User: How does this 68-residue minibinder sit on its target, a cnidarian restricted protein from Clytia hemisphaerica?

Target, possibly one domain of the protein: ELHANNLLLFIPILSTEWSVQLQFKLLSEHAGGRWCNIMHVTKGQNRDVYGDRVPAIFFDKFNMIISIQSAVNGIISYNVFHTIQYNTEYNMEIHQRYKSGGVYKYSILFDGEEIHSTNNTQARQFYGMEVYISDPWYNACIGLVKNVKITNFL

Starting design: PRVKQRVEPGGRTVYEQENIDPPDPAYEALVRELRDAFFEWMALAAAGRSDPAVARRIVELQEKLAAS

The two are predicted to dock like this:
């Protein structure tokens, strides 16, 4: 079950190449504002600098969309939306892997299907990364998360 | 351990947690101590210095976290 302000681990150095995988199921509407958090990997803050979301996963209860954000092409919170339903289990994968010529592929999969990919020409190594499930800035989503896997390709 | 960690071929580090446990203040305190020690180590390195006590503290914290 998701709990706000739940610090899972500290990653001293996060490579330009990484993957995050998790399974989640949202059960009901969260209290308070529009957004709740599922996961947030940050160099320290909510959204102050490039590296504060690598990645961060939010849910908008009014539109029933997951917002998946990461540091891509100089944008602190490069955003991808995906519509979901309550009481449905999803397997989410987020990958950033080297492609060629200094360019990285940033991609997102739901249940094995690539729903988005883009070139990231500004991939960076980040230092001092904190991993939350869920973060201290938003309400936790009402749901379950399991089988979290973070791969750091150093 | 709360979070399993292993190094795989090719030098990658994998962190895994099958079930997400609720917040644990004692565990979180260790994670924050490791973070603080790591930033202290980085500040020393940026100044061209090192401190074996800080390096030992980092290793000790990593070992404690692996056992928790």
């Amino acid at each position: 079950e998701l709990h706000a302000n739940n610090l899972l681990l500290f990653i001293p150095i996060l490579s330009t190449e990484w993957s995050v995988q998790l399974q989640f199921k949202l059960l009901s509407e969260h209290a308070g504002g529009r957004w709740c958090n599922i996961m947030h990997v940050t160099k320290g803050q909510n959204r102050d600098v490039y590296g504060d979301r690598v990645p961060a996963i939010f849910f908008d209860k009014f539109n029933m969309i997951i917002s998946i954000q990461s540091a891509v092409n100089g944008i602190i919170s490069y955003n991808v939306f995906h519509t979901i339903q309550y009481n449905t289990e999803y397997n989410m994968e987020i990958h950033q892997r080297y492609k060629s010529g200094g360019v990285y592929k940033y991609s997102i999969l739901f249940d094995g299907e690539e729903i988005h990919s883009t070139n990231n020409t500004q991939a960076r190594q980040f230092y001092g990364m904190e991993v939350y499930i869920s973060d201290p800035w938003y309400n936790a989503c009402i749901g379950l998360v399991k089988n979290v896997k973070i791969t750091n390709f150093l | 351990p709360r979070v399993k960690q292993r190094v795989e071929p090719g030098g990658r580090t994998v962190y895994e947690q099958e079930n997400i446990d609720p917040p644990d203040p004692a565990y979180e305190a260790l994670v924050r101590e490791l973070r603080d020690a790591f930033f202290e180590w980085m500040a020393l390195a940026a100044a061209g210095r090192s401190d074996p006590a800080v390096a030992r503290r980092i290793v000790e914290l990593q070992e404690k976290l692996a056992a928790s």

Expert: The binder's second strand pairs with the target's N147 to N152 stretch through backbone hydrogen bonds. The following loop sets I20 against target I133, V145 and V148, and the first helix covers a largely nonpolar patch that includes target L7, L9, F10 and P12. All structures and effects here are computed, and none is measured by experiment.

User: In the first round, binder D21, whose backbone hydrogen-bonds to target N6, becomes glycine. Is this binder improved by D21G?

Expert: It appears not; predicted binding worsens. The bond to N6 survives, and binder F38 gains contact with target G128. Glycine may make the loop more flexible and so costlier to hold in place. The starting design remains the running best.

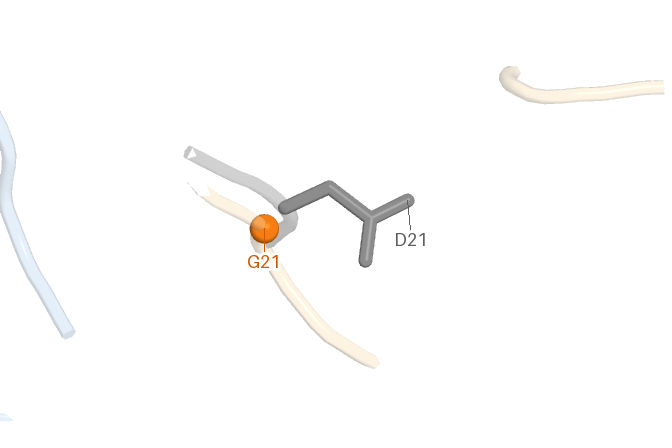
D21G, with no target residue near enough to draw; close-ups show old side chains in gray, new ones in orange and target residues in blue. In every panel, a dashed line is a polar contact in that particular model; the text goes by what most predictions agree on, which may be fewer bonds.

User: Binder P22 rests against target H3. How would you characterise the impact of P22E on the bound state?

Expert: The modelled bound state is greatly destabilised. Glutamate still touches H3, and binder I20 gains a backbone bond to target E1, but hydrogen bonds to target N6 and L8 disappear. Proline's rigidity probably positions the loop and the helix after it.

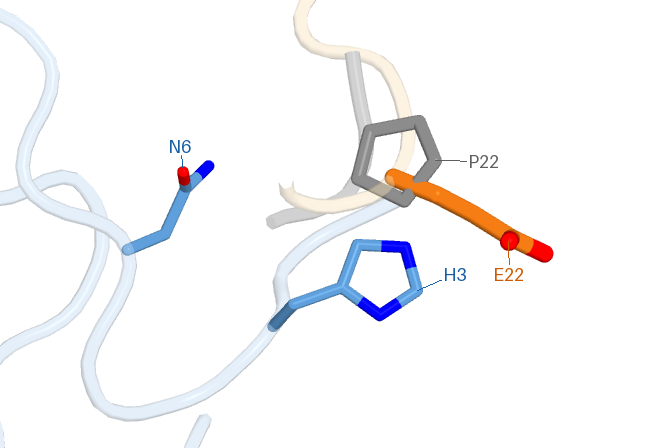
P22E beside target H3 and N6.

User: Binder E8, on the first strand, has no lasting target contact. Explain how E8F changes binding.

Expert: It boosts predicted binding and joins the running best. Phenylalanine makes no lasting contact either, but binder V14 now meets target T151, and binder R6 no longer sits near the like-charged target K149. The benefit may therefore be indirect.

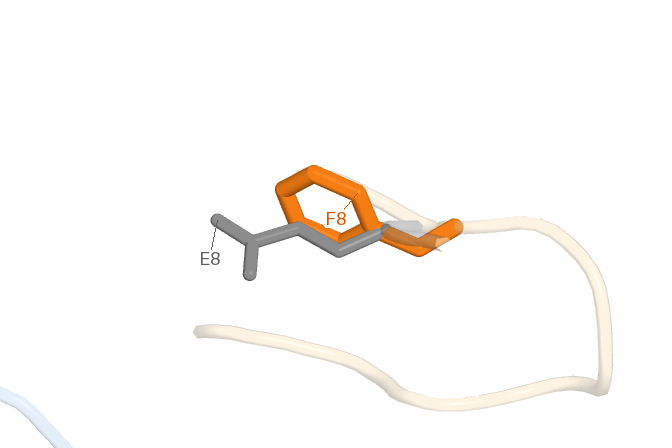
E8F, with no target residue near enough to draw.

User: Binder R32 leans on target L7 from the first helix. Is the binder improved by R32F?

Expert: It appears not; predicted binding hardly changes. Phenylalanine keeps the L7 contact, while binder V3 and V31 lose target L9. An aromatic ring seems to offer no net advantage, and R32 stays.

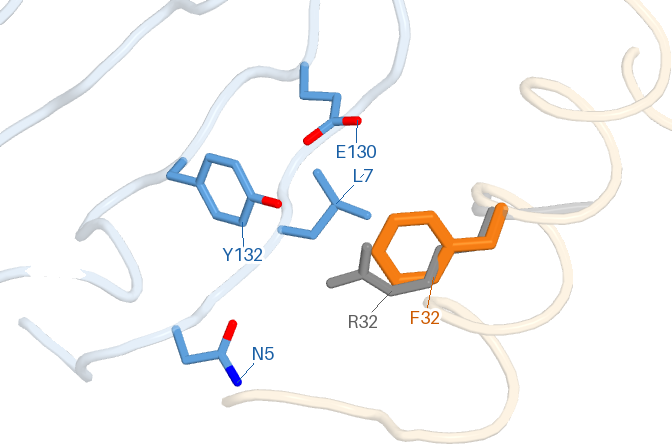
R32F among target N5, L7, E130 and Y132.

User: Binder G11 only grazes target N152 and L154. What does G11L do to the bound state?

Expert: It is predicted to be strongly destabilised. Leucine gains packing and a backbone bond with L154, while binder V3 loses target L9. These contacts do not explain so large a drop; perhaps entering the second strand requires a backbone shape that suits glycine.

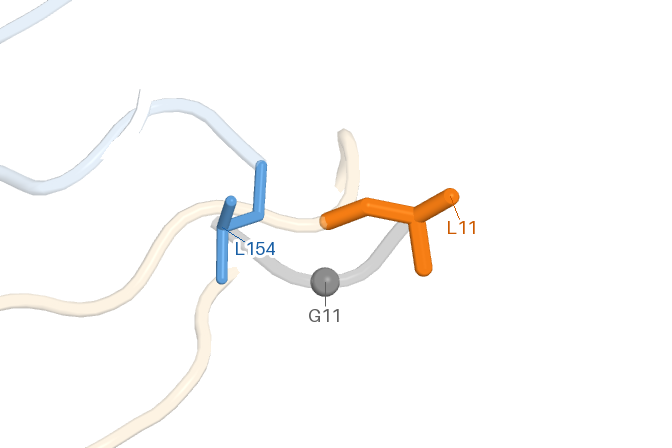
G11L beside target L154.

User: Binder F38 lies against target F10 and P12. Briefly, how does F38L change binding?

Expert: It severely erodes predicted binding. The variant cannot be placed reliably on the target, so its contacts are unknown. The broad aromatic ring probably covers this nonpolar patch better than leucine can.

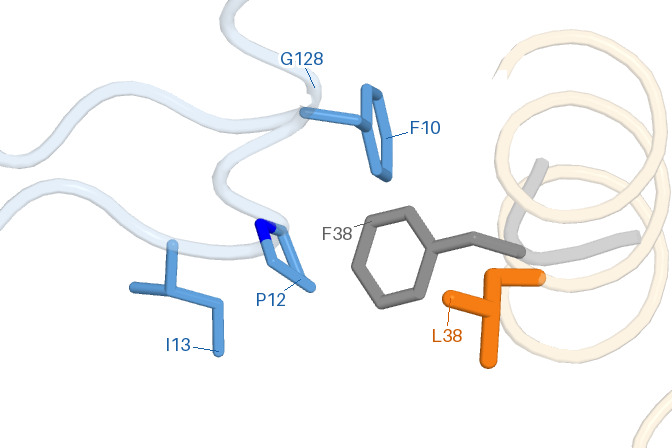
F38L laid onto the earlier design's pose, with target F10, P12, I13 and G128.

User: In the running best, binder Q17 shares a backbone hydrogen bond with target V148. Is the binder improved by Q17A?

Expert: It appears so, by a large predicted margin. Alanine's backbone bonds to both target N147 and V148. Removing a long polar side chain may let the strands pair more snugly. The running best now carries E8F and Q17A.

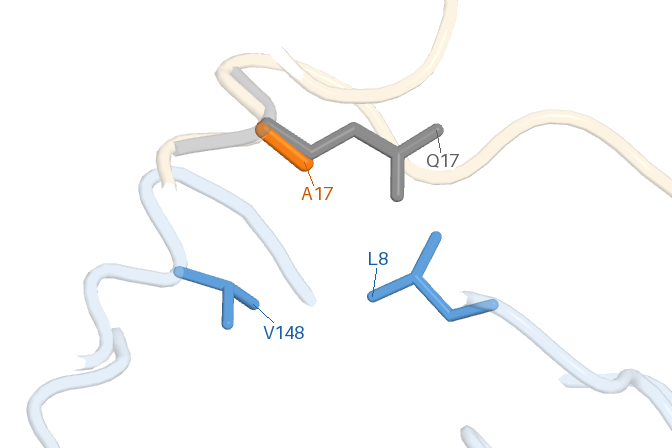
Q17A near target L8 and V148.

User: Binder D21 bonds through its backbone to target N6, E28 touches target L7, and L34 touches target F10. How would you characterise the joint impact of D21L, E28K and L34Y?

Expert: The modelled bound state is stabilised, and all three enter the running best. The old contacts persist, K28 hydrogen-bonds to target N5, and Y34 reaches target P12. Binder R32 also gains a salt bridge to target E130 and a hydrogen bond to target Y132, while binder A17 meets target L8. Wider packing and new polar bonds could both help, but no single mutation can take the credit.

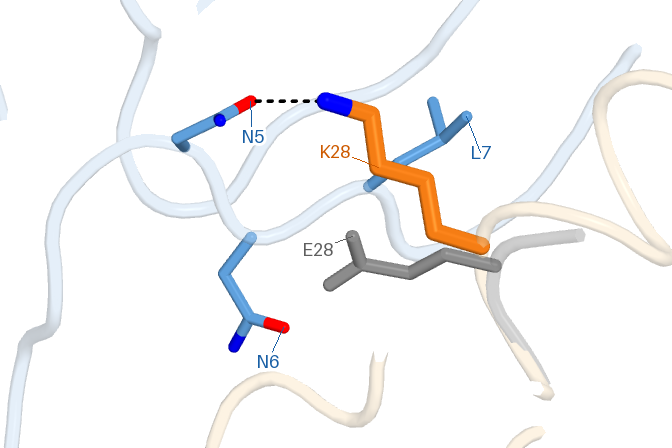
E28K with target N5, N6 and L7.

User: Binder K28 now bonds to target N5 and touches target L7. How does K28Q change binding?

Expert: It leaves predicted binding about as is, so K28 stays. Glutamine keeps the L7 contact, but the N5 bond and binder R32's salt bridge vanish. Neither seems essential, perhaps because water competes for these polar groups.

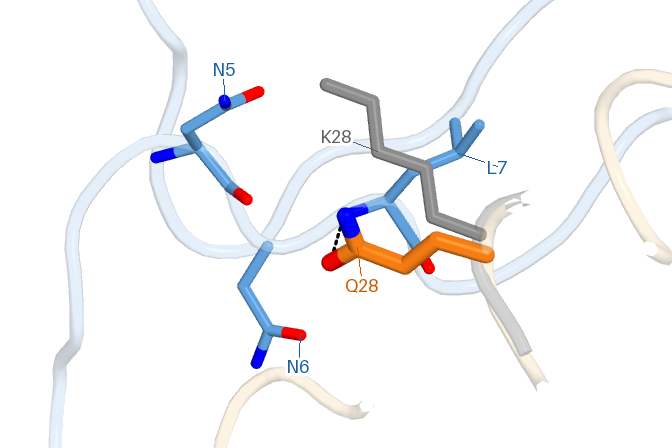
K28Q with target N5, N6 and L7.

User: Binder A17 touches target L8 and pairs with N147 and V148; Y34 covers target F10 and P12; M42 meets target Y127. Is the binder improved by A17K, Y34M and M42L together?

Expert: It appears not; predicted binding worsens sharply. K17 keeps only the V148 bond and M34 loses P12, while L42 still meets Y127. A charge near nonpolar target residues or the missing aromatic ring could be responsible, but this round cannot separate them.

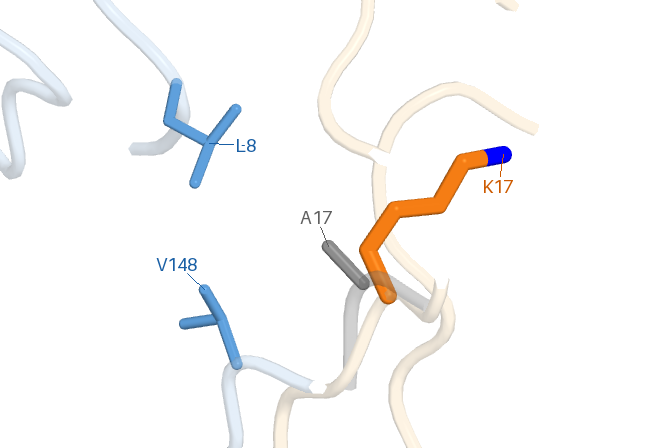
A17K near target L8 and V148.

User: Binder G10 brushes target L154, R35 touches target F10 and forms a salt bridge with E130, and F38 covers target F10 and P12. How do G10E, R35I and F38K affect the bound state?

Expert: It is heavily destabilised in the prediction. Binder E10 still only brushes L154, I35 keeps target F10 but loses E130, and K38 has no stable contact. Replacing the ring with a charge is a plausible cause, given F38L, although the lost salt bridge may contribute.

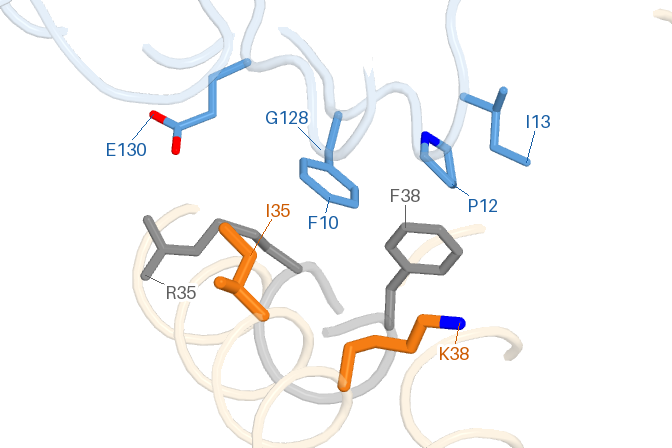
R35I and F38K with target F10, P12, I13, G128 and E130.

User: Binder V3 touches target L8 and L9, R32 engages target L7, E130 and Y132, and F38 sits on target F10 and P12. Explain briefly how V3P, R32Y and F38L change binding.

Expert: Together they erode predicted binding. Binder P3 loses steady contact, Y32 hydrogen-bonds to E130 and Y132 but leaves L7, and L38 keeps only P12. Thinner nonpolar packing probably outweighs the polar bonds, though each mutation's share is unknown.

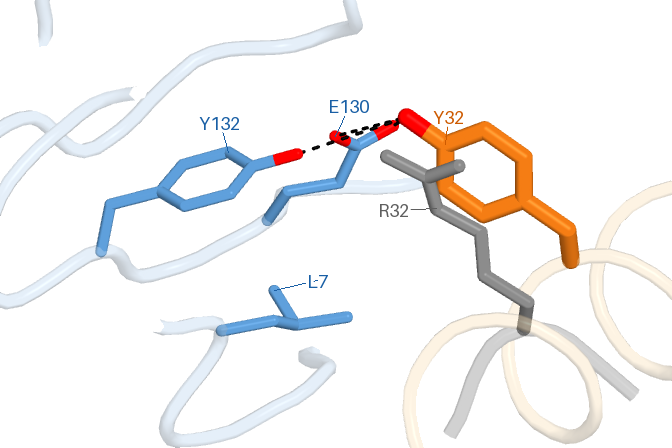
R32Y with target L7, E130 and Y132.

User: Binder V31 sits against target L7, L9 and F10, while A17 and R32 have the contacts already described. Is the binder improved by A17L, V31T and R32Y?

Expert: It appears not; computed binding worsens. L17 adds packing against target V148, but T31 keeps only L7, and Y32 holds target L7 and Y132 without the salt bridge. Polar threonine may suit this greasy patch poorly, though its effect is not isolated.

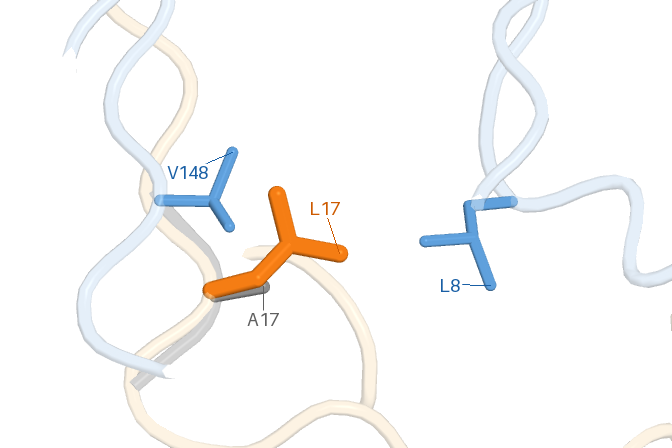
A17L near target L8 and V148.

User: Binder I20 nestles among target L8, I133, V145 and V148. How would you characterise the impact of I20V?

Expert: The modelled bound state is essentially unaltered. Valine retains only I133, suggesting that isoleucine's extra contacts contribute less than their spread implies. The running best keeps I20.

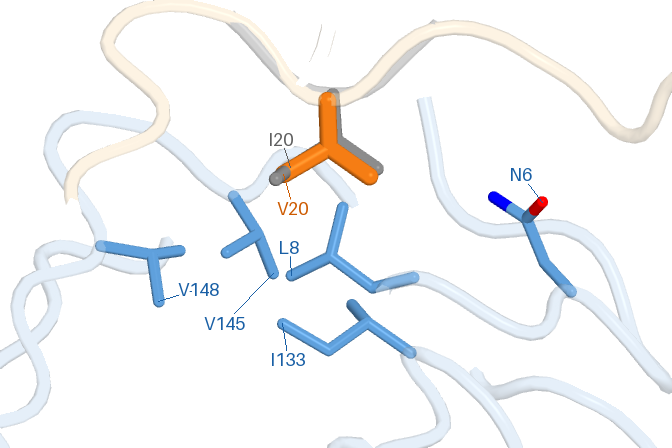
I20V among target N6, L8, I133, V145 and V148.

User: Binder R32 touches target L7 and bonds with target E130 and Y132. Briefly, how does R32K change binding?

Expert: It leaves expected binding much as it is, and R32 stays. Lysine preserves the packing and salt bridge, as suits another long, positive side chain. The lost Y132 hydrogen bond seems dispensable.

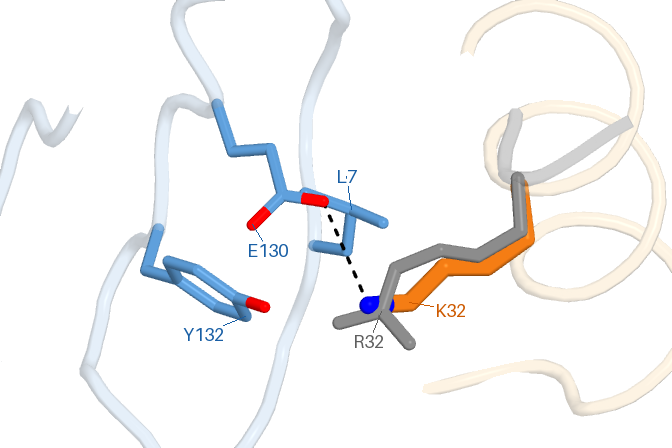
R32K with target L7, E130 and Y132.

User: Binder V31 contacts target L7, L9 and F10. Is the binder improved by V31I?

Expert: It appears not; little changes in predicted binding. Isoleucine touches target L7, L8 and L9, apparently trading one nonpolar contact for a comparable one. V31 is retained.

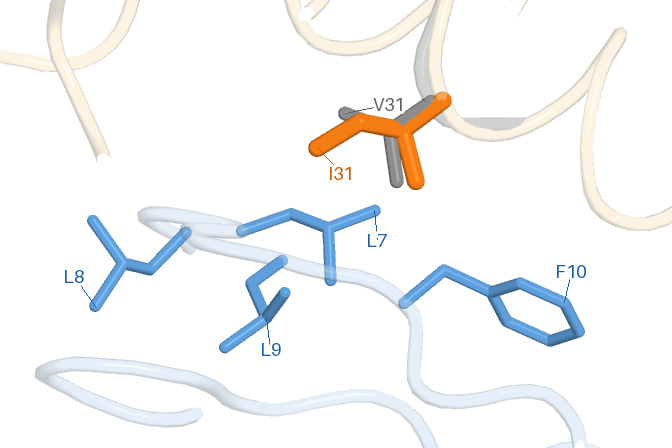
V31I against target L7, L8, L9 and F10.

User: Binder T13 pairs with target N152, I20 touches target L8, I133, V145 and V148, and L61 on the second helix has no regular target contact. What do T13I, I20P and L61V do to the bound state?

Expert: Its predicted stability is about unaltered, and none is adopted. Binder I13 keeps the backbone bond, P20 touches only V145, and V61 stays out of contact. This again suggests tolerance at binder position 20, although opposing effects could cancel.

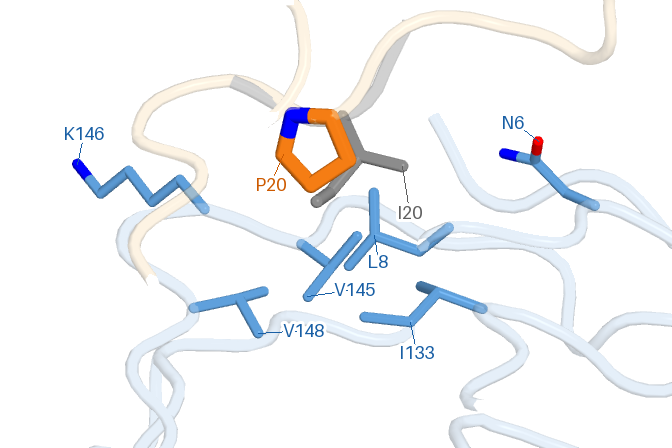
I20P among target N6, L8, I133, V145, K146 and V148.

User: Binder A17 touches target L8 and pairs with target N147 and V148. How does A17L alone change binding?

Expert: It leaves predicted binding roughly as is, so A17 stays. Leucine keeps those contacts and adds packing with V148, while binder V3 loses target L8 and L9. Alanine's advantage over glutamine may thus reflect nonpolar character more than small size. The earlier setback with A17L more likely involves V31T, R32Y or the combination.

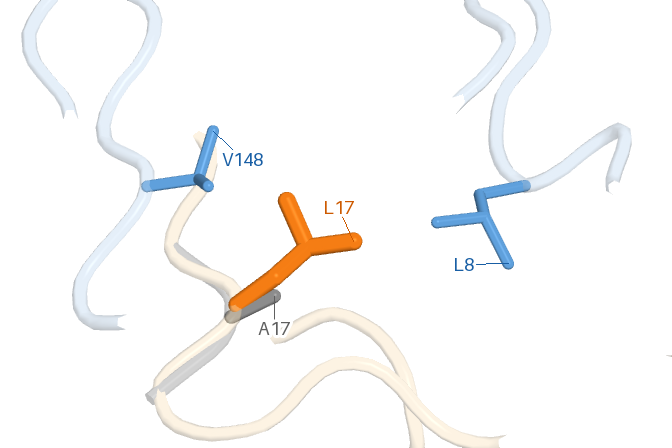
A17L beside target L8 and V148.

User: Binder V31 rests on target L7, L9 and F10. Is the binder improved by V31G?

Expert: It appears not; predicted binding weakens. Glycine only skims L7 and F10. It removes nonpolar surface and may also loosen the helix, consistent with isoleucine being tolerated here.

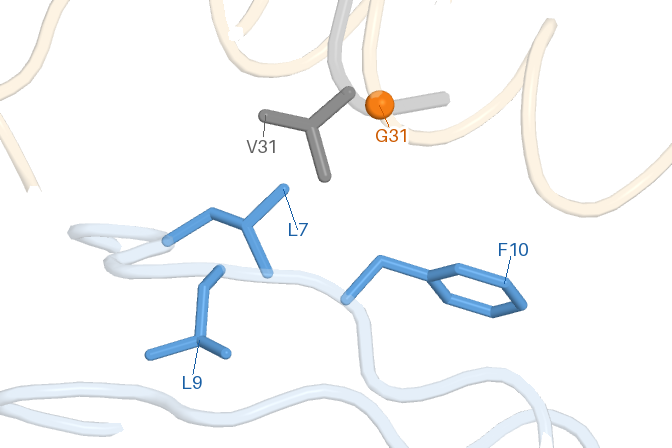
V31G with target L7, L9 and F10.

User: Which design comes out best overall, and what does this target want from a binder?

Expert: The best carries E8F, Q17A, D21L, E28K and L34Y. It is predicted to bind far better than the start, with a confidently modelled interface.

Final design: PRVKQRVFPGGRTVYEAENILPPDPAYKALVREYRDAFFEWMALAAAGRSDPAVARRIVELQEKLAAS

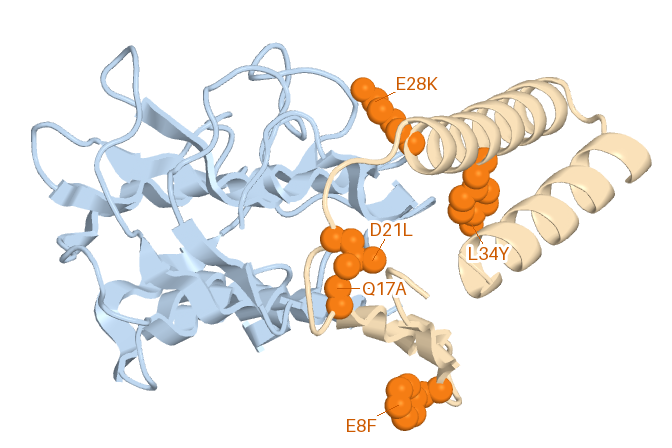
The final complex, with the target pale blue, the binder pale orange and side chains that differ from the start as orange spheres.

The predictions favor a strand paired with the target's N147 to N152 stretch through the backbones of binder T13, Y15, A17 and E18. Alanine or leucine suits position 17, whereas glutamine fares much worse and lysine appears only in a losing combination.

They also favor a helix covering target L7, L9, F10 and P12, with phenylalanine at binder position 38 and valine or isoleucine at 31. Binder Y34 and R35 extend this surface, though their support comes from combined mutations, as does that for L21. Binder F8 seems to help indirectly, and positions 20, 28 and 32 tolerate some variation.

The predictions disfavor replacing binder G11 with leucine or P22 with glutamate, putting glycine at 21 or 31, and giving up the aromatic ring at 38.